Client: The target is large ribosomal subunit protein uL14, from eukaryotes: MSKAQAVGSNYRVSLGLPVGAVMNSADNSGAKNLYVIAVKGIKGRLNRLPSAGVGDMVMATVKKGKPELRKKVCTGLVVRQRKHWKRKDGVYIYFEDNAGVMCNPKGEVKGNILGPVAKECSDLWPKVATNAGTIV

The starting minibinder is: SEDFNDRFHDLFEELLEVARQGRDVRTMYRIIIQAFEILEKEEIDEKDKKELERLLNELEREINQ

A model of the two together, with the target as the first chain:
Amino acid sequence: MSKAQAVGSNYRVSLGLPVGAVMNSADNSGAKNLYVIAVKGIKGRLNRLPSAGVGDMVMATVKKGKPELRKKVCTGLVVRQRKHWKRKDGVYIYFEDNAGVMCNPKGEVKGNILGPVAKECSDLWPKVATNAGTIV
Amino acid sequence: SEDFNDRFHDLFEELLEVARQGRDVRTMYRIIIQAFEILEKEEIDEKDKKELERLLNELEREINQ
């Protein structure tokens, strides 16, 4: 087992969207918002409900939007969050809103992404980088 | 008609309220995520419907404890 990973070289995104949060849709899917139900990849070790941040894949539903999208469980990626976090260069960053985009289970976004996307998200998800107009 | 999406969303709202009151919701949350994983499928067969009914009953019991 390698011990090469350095502590302190990883900057964690602070988690700004707890389960139950509603975030704006930042895509052209027809969804107006996404309601966060779960954070994918979270194990059940914590004594509290999980939270998501930029770059996380979530299980969500659409509360506002096209009728064919509402009341159905979908997968989303968080592209913006209001809660600030520290980057490797020591700068703190945050966005004006919480926002996500719909994707398939592999993280593939088909449509255009509206507004800025955090670099942390685009670094993890190639299709976000491809479909985003602005990466901050 | 059978509307598991609506029912599980209602129960999810109840779970959030129970959590706000300070109760341990880990078991309830695990159940509801299992249900939503089934509901994420494009097609839900009769086996899935039976499992959703079982999960619904189990969740209602857990919430009402």

Consultant: All structures and binding effects discussed here are inferred by computation, not measured.

Client: The first trial changes binder Glu13 to Tyr and Glu37 to Trp. Glu13 hydrogen-bonds to target Tyr35 and forms a salt bridge with Lys63; Glu37 grazes target Met59. What is the predicted consequence for engagement?

Consultant: Probably much weaker engagement, so the starting design remains the incumbent. The variant cannot be placed reliably on the target. Losing the charge pair or adding two bulky rings could be responsible.

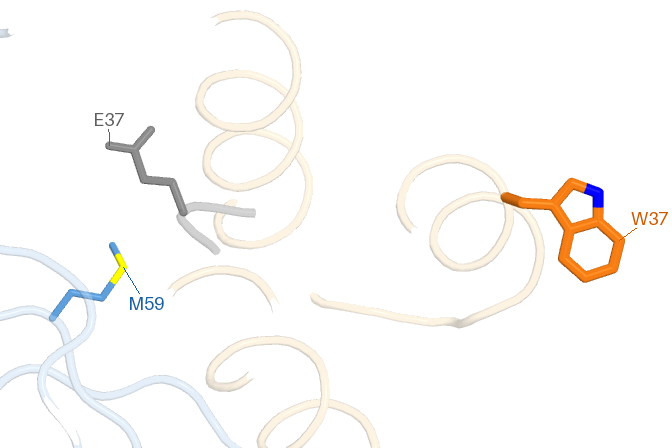
Binder Glu37 to Trp near target Met59, overlaid on the earlier pose, with the old side chain gray, the new one orange and the target blue. These views use one predicted model apiece and draw its polar contacts as dashes; the discussion ignores those that don't recur across predictions.

Client: Assume binder Asn5 goes to Met and Glu40 to Ile. Asn5 skims target Lys71, Lys72 and Val73; Glu40 pairs with target Lys40, touches Val73 and hydrogen-bonds to Thr75. Is binding predicted to drop?

Consultant: Yes, it is predicted to drop. The binder shifts, with Met5 reaching target Thr61 and Ile40 finding no lasting partner. The lost glutamate contacts may matter, but neither change is tested alone.

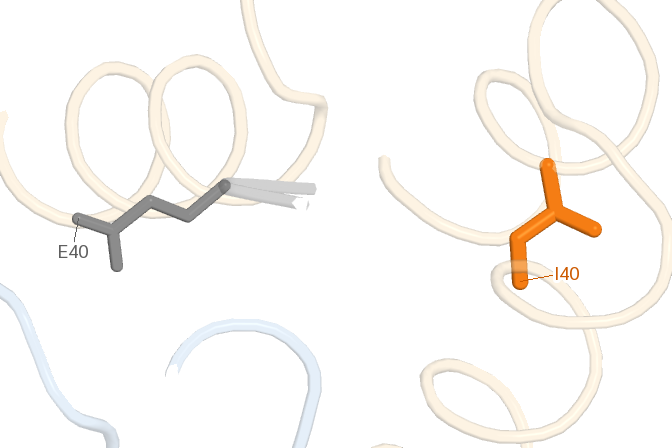
Binder Glu40 to Ile, with the old binder overlaid on the new pose and no target residue near enough to draw.

Client: Binder Phe12 rests against target Val19, Tyr35 and Ile37. For binding, is Phe12 to Met an improvement or a regression?

Consultant: A large predicted regression. Met12 keeps only target Ile37, the pose moves, and binder Tyr29 loses its hydrogen bond to that residue's backbone. A flexible chain probably fills this site less well than a flat ring.

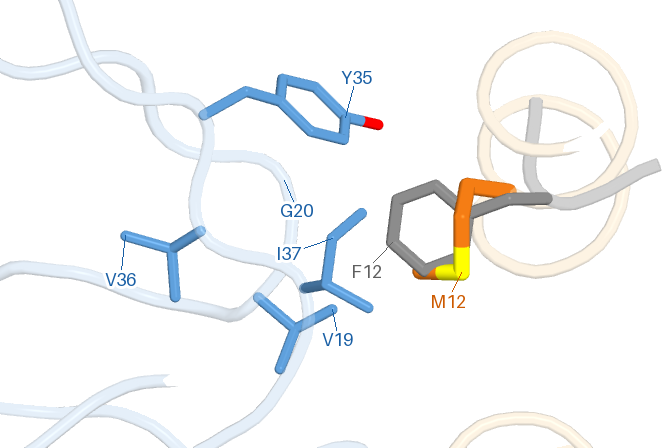
Binder Phe12 to Met beside target Val19, Tyr35 and Ile37.

Client: Predict the consequence of changing that same Phe12 to His.

Consultant: Probably much stronger engagement, and this becomes the incumbent. His12 still lies against target Tyr35 and Ile37, and now hydrogen-bonds to Tyr35 and the Ile37 backbone. Binder Phe8 and Leu16 gain contacts, though Tyr29 and Glu40 lose some. The compact ring seems to preserve the fit while satisfying polar groups that phenylalanine cannot.

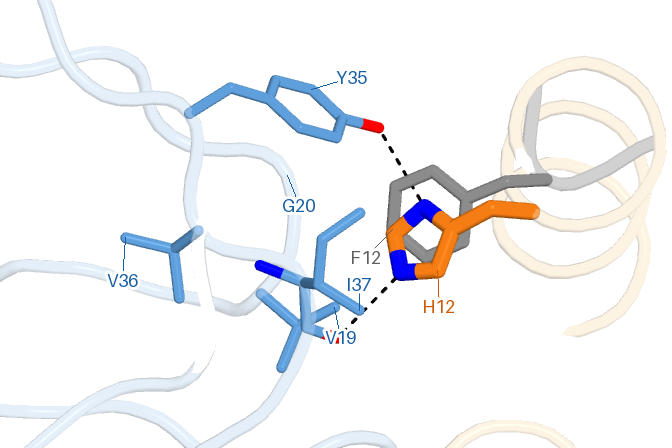
Binder Phe12 to His beside target Val19, Tyr35 and Ile37.

Client: With His12 carried forward, suppose binder Asp24 goes to Ser and Tyr29 to Trp. Asp24, in the loop, touches target Asn47; Tyr29 meets target Ala38, Leu49 and Pro50 and hydrogen-bonds to the Val39 backbone. Should binding drop?

Consultant: Yes, it is predicted to drop sharply. Ser24 has no stable contact, while Trp29 gains target Val19 but gives up Leu49 and the backbone bond. Binder His12 also loses its bond to target Tyr35, so the larger ring may disturb its neighbors, though the loop change could contribute.

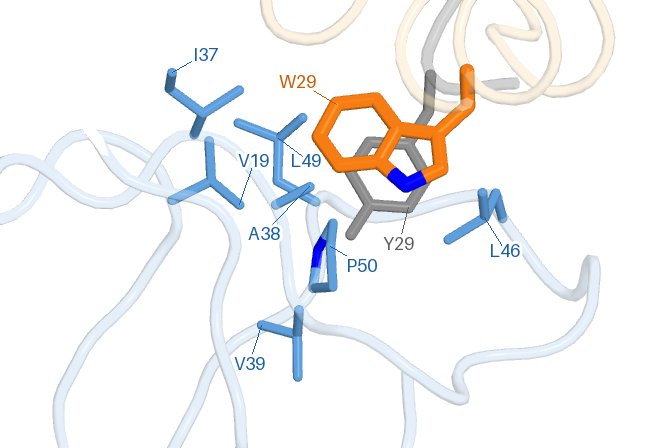
Binder Tyr29 to Trp among target Val19, Ala38, Val39, Leu49 and Pro50.

Client: On the binder's second helix, Ile33 touches target Met59, and Phe36 covers target Ile37, Met59, Ala60, Val73 and Cys74. Is Ile33 to Met with Phe36 to Val an improvement or a regression?

Consultant: A predicted regression. Met33 makes no lasting contact, and Val36 reaches only target Met59 and Val73. Thinner coverage of this hydrophobic patch is a plausible cause, through either change or both.

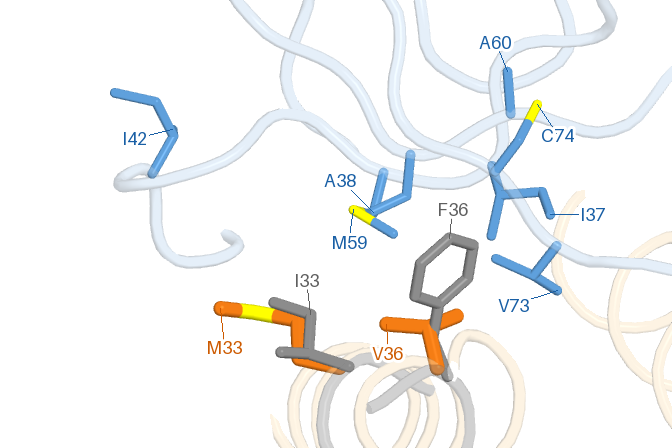
Binder Phe36 to Val and Ile33 to Met near target Ile37, Met59 and Val73.

Client: What should binder His9 to Gln with Phe36 to Tyr do to engagement? His9 touches target Thr61 and hydrogen-bonds to the Lys71 backbone; Phe36 covers the patch just described.

Consultant: Probably little, and the incumbent stays. Gln9 keeps target Thr61 and bonds to Lys63; Tyr36 keeps target Met59 and Val73 and bonds to the Cys74 backbone. New hydrogen bonds may offset the lost contacts.

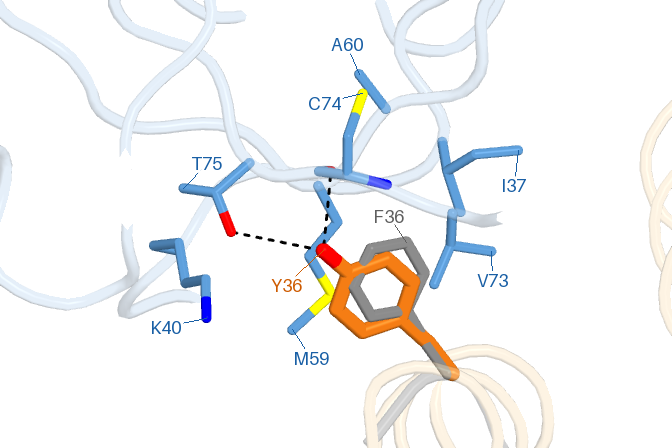
Binder Phe36 to Tyr beside target Met59, Val73 and Cys74.

Client: Binder Leu39 leans on target Val73. If Leu39 goes to Val, is binding predicted to drop?

Consultant: Yes, a steep drop is predicted. Val39 still touches target Val73, so its own contacts explain little. Binder Phe36 loses target Ile37, and the shorter, beta-branched valine may support the helix less well.

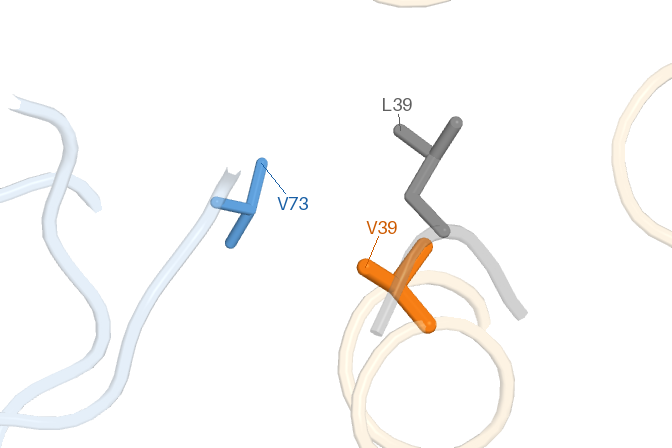
Binder Leu39 to Val beside target Val73.

Client: At the same spot, is Leu39 to Asp an improvement or a regression over the incumbent?

Consultant: A large regression in predicted binding. Asp39 scarcely reaches target Val73, and a charge is a poor partner for that nonpolar side chain. Both replacements suggest that leucine's reach and helical preference matter.

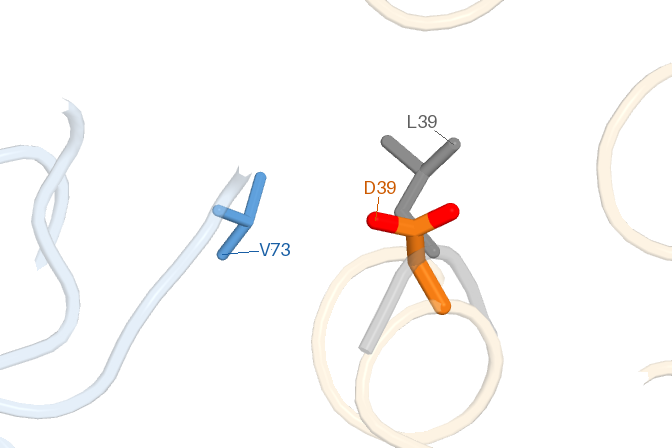
Binder Leu39 to Asp beside target Val73.

Client: Binder Arg26 lies along the target loop at Gly44, Arg45 and Leu46. Predict the consequence of Arg26 to Ile.

Consultant: Probably far weaker engagement. Ile26 keeps target Gly44 and Leu46 but loses Arg45, and binder Ile33 and Phe36 also shed contacts. Arginine has no salt bridge here, so its advantage may be length and flexibility.

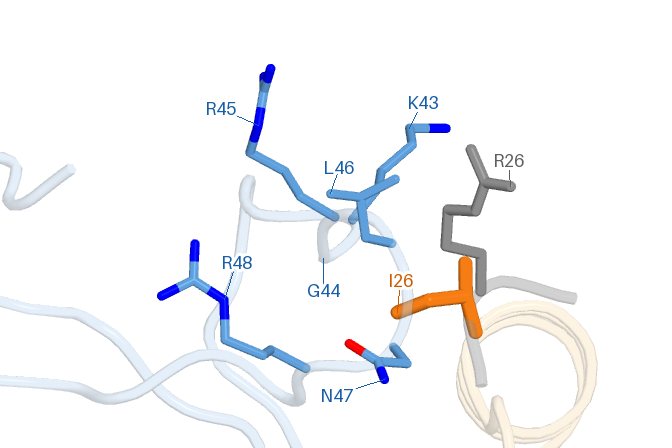
Binder Arg26 to Ile along target Gly44, Arg45 and Leu46.

Client: Assume binder His9 goes to Asp and Leu15 to Tyr. His9 meets target Thr61 and the Lys71 backbone, and Leu15 meets target Leu49. Is a drop in binding expected?

Consultant: No, it is predicted to stay about level, and the incumbent stays. Asp9 only brushes target Thr61 and Lys63, as Tyr15 does target Val19, Leu49 and Pro50. The original contacts may be dispensable, or offset by a new bond from binder Asn5 to the target's Lys71 backbone.

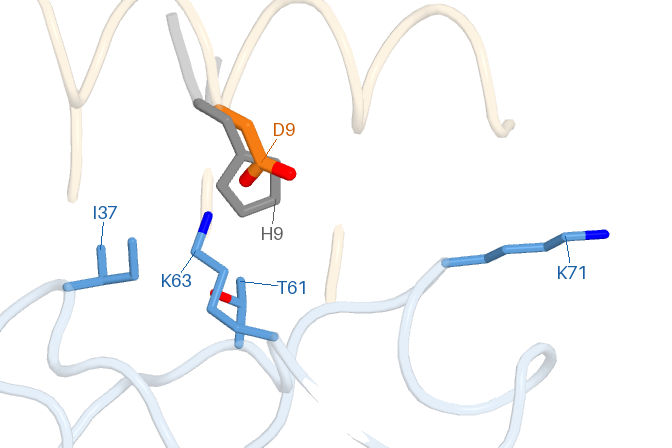
Binder His9 to Asp near target Thr61, Lys63 and Lys71.

Client: Binder Ile33 sits against target Met59. Is Ile33 to Phe an improvement or a regression?

Consultant: A large predicted regression. Phe33 keeps target Met59 and adds Ala38 and Lys40, so the contacts don't explain it. With the earlier methionine variant, it hints that isoleucine's compact shape suits this site.

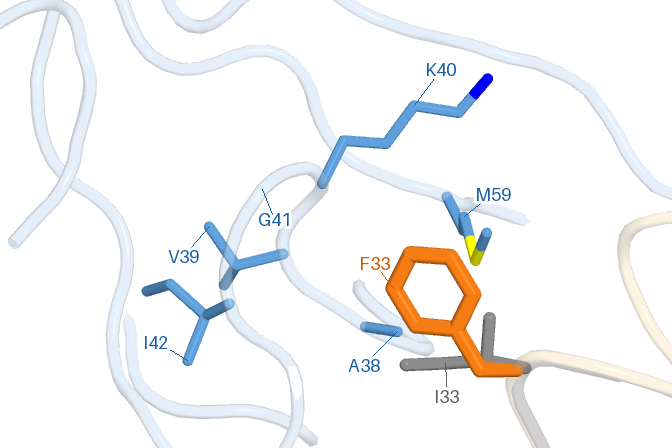
Binder Ile33 to Phe beside target Ala38, Lys40 and Met59.

Client: Binder His12 hydrogen-bonds to target Tyr35 and the Ile37 backbone. What follows for engagement from His12 to Tyr?

Consultant: It is expected to be much weaker. Tyr12 bonds to the backbone of target Val36 and Ile37 but loses the Tyr35 bond, and binder Leu16 comes off target Val19 and Gly20. A polar ring apparently needs the appropriate size and geometry too.

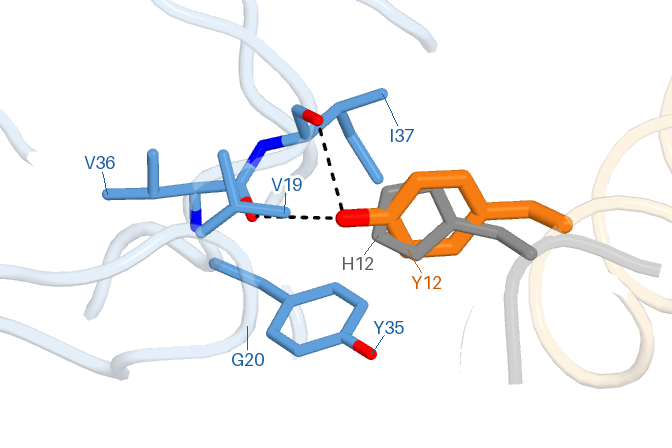
Binder His12 to Tyr beside target Val19, Tyr35, Val36 and Ile37.

Client: Binder Asp6 forms a salt bridge with target Lys71. With Asp6 to Glu, is binding predicted to drop?

Consultant: No, it is predicted to hold roughly level, and the change is not kept. Glu6 has no consistent partner, suggesting that the bridge contributes little, as is common for charge pairs exposed to water.

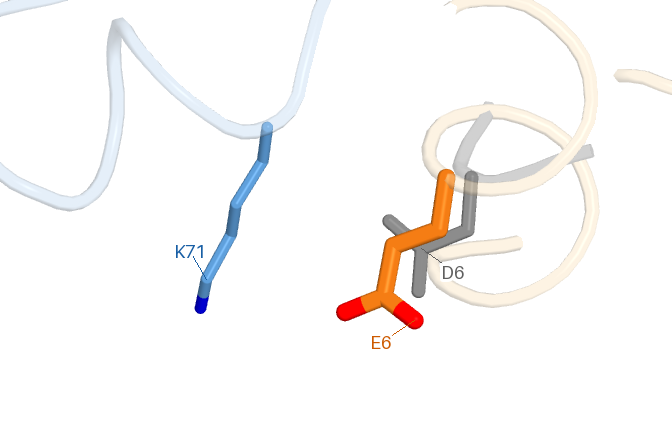
Binder Asp6 to Glu near target Lys71.

Client: Is binder Asn5 to Val with Phe36 to His an improvement or a regression? Asn5 skims target Lys71 through Val73; Phe36 covers the patch around target Met59 and Val73.

Consultant: A predicted improvement, and both changes join His12 in the new incumbent. Val5 rests on target Lys71. His36 keeps target Ile37, Met59 and Val73 while hydrogen-bonding to the backbone of Ala60 and Cys74. Histidine again seems to combine packing with backbone recognition, but either change could supply the gain.

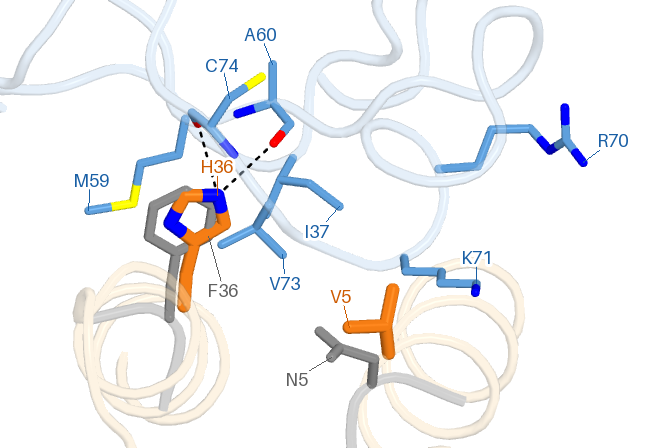
Binder Phe36 to His and Asn5 to Val near target Met59, Ala60, Lys71, Val73 and Cys74.

Client: Predict the consequence of binder His36 to Phe with Glu40 to Ile. His36 makes those backbone bonds; Glu40 now touches target Val73 and Cys74 and bonds to Thr75's side chain and backbone.

Consultant: Probably no real change in engagement, so the incumbent stays. Phe36 contacts target Met59, Val73 and Cys74, and Ile40 contacts the latter two. Nonpolar packing may compensate for the missing hydrogen bonds, which cautions against calling His36 essential.

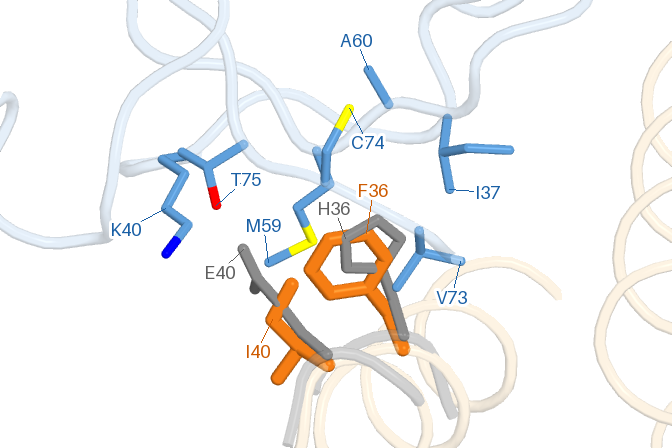
Binder His36 to Phe and Glu40 to Ile near target Met59, Val73, Cys74 and Thr75.

Client: Suppose His36 to Phe comes instead with Ala19 to Gly. Binder Ala19, on the first helix, touches target Leu49. Should binding drop?

Consultant: Yes, it is predicted to drop greatly. Gly19 hardly reaches target Leu49, while Phe36 again meets target Met59, Val73 and Cys74 without the backbone bonds. This trial alone cannot divide the blame.

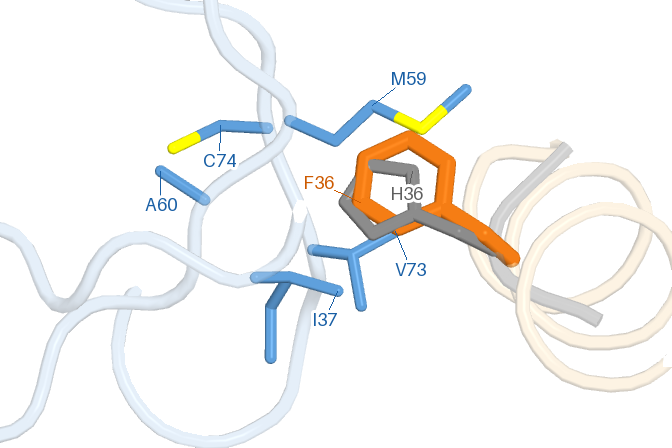
Binder His36 to Phe beside target Met59, Ala60, Val73 and Cys74.

Client: Is Ala19 to Gly by itself, at that contact with target Leu49, an improvement or a regression?

Consultant: A large predicted regression, so this change could account for the previous result. Gly19 again only grazes target Leu49, and binder Leu15 loses its hold there. Removing the methyl group probably costs both packing and helix stability.

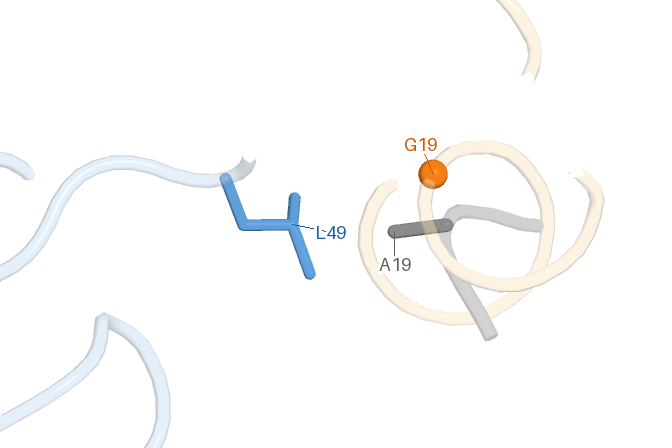
Binder Ala19 to Gly beside target Leu49.

Client: Which design is best overall?

Consultant: The one carrying Asn5 to Val, Phe12 to His and Phe36 to His, predicted to bind far better than the start: SEDFVDRFHDLHEELLEVARQGRDVRTMYRIIIQAHEILEKEEIDEKDKKELERLLNELEREINQ

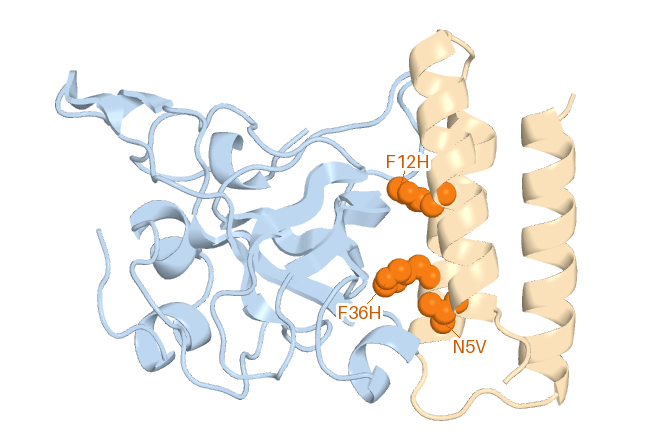
The final complex, with the target pale blue, the binder pale orange and the changed side chains as orange spheres.

Client: What does this target want from a binder?

Consultant: The predictions favor two helices that cover hydrophobic strand surfaces while hydrogen-bonding to available backbone. The clearest preference is histidine at binder position 12, against target Tyr35 and Ile37, where phenylalanine, methionine and tyrosine all fare much worse. At binder position 36, a ring over target Met59 and Val73 appears suitable. Binder His36 with Val5 is favored, though their separate contributions are unresolved.

The predictions also favor keeping the binder's small Ala19 against target Leu49, its long Arg26 along the target loop around Leu46, its Ile33 on target Met59 and its Leu39 on target Val73. Binder Asp24 and Tyr29 look worth keeping, on the evidence of a paired change, whereas positions 6, 9 and 15 seem more tolerant.

They disfavor glycine at binder position 19, isoleucine at 26, phenylalanine at 33, shorter side chains at 39, and bulky aromatics at 13 and 37 together. Extra contacts alone do not ensure better predicted binding; the side chain apparently must also fit its site and suit its helix.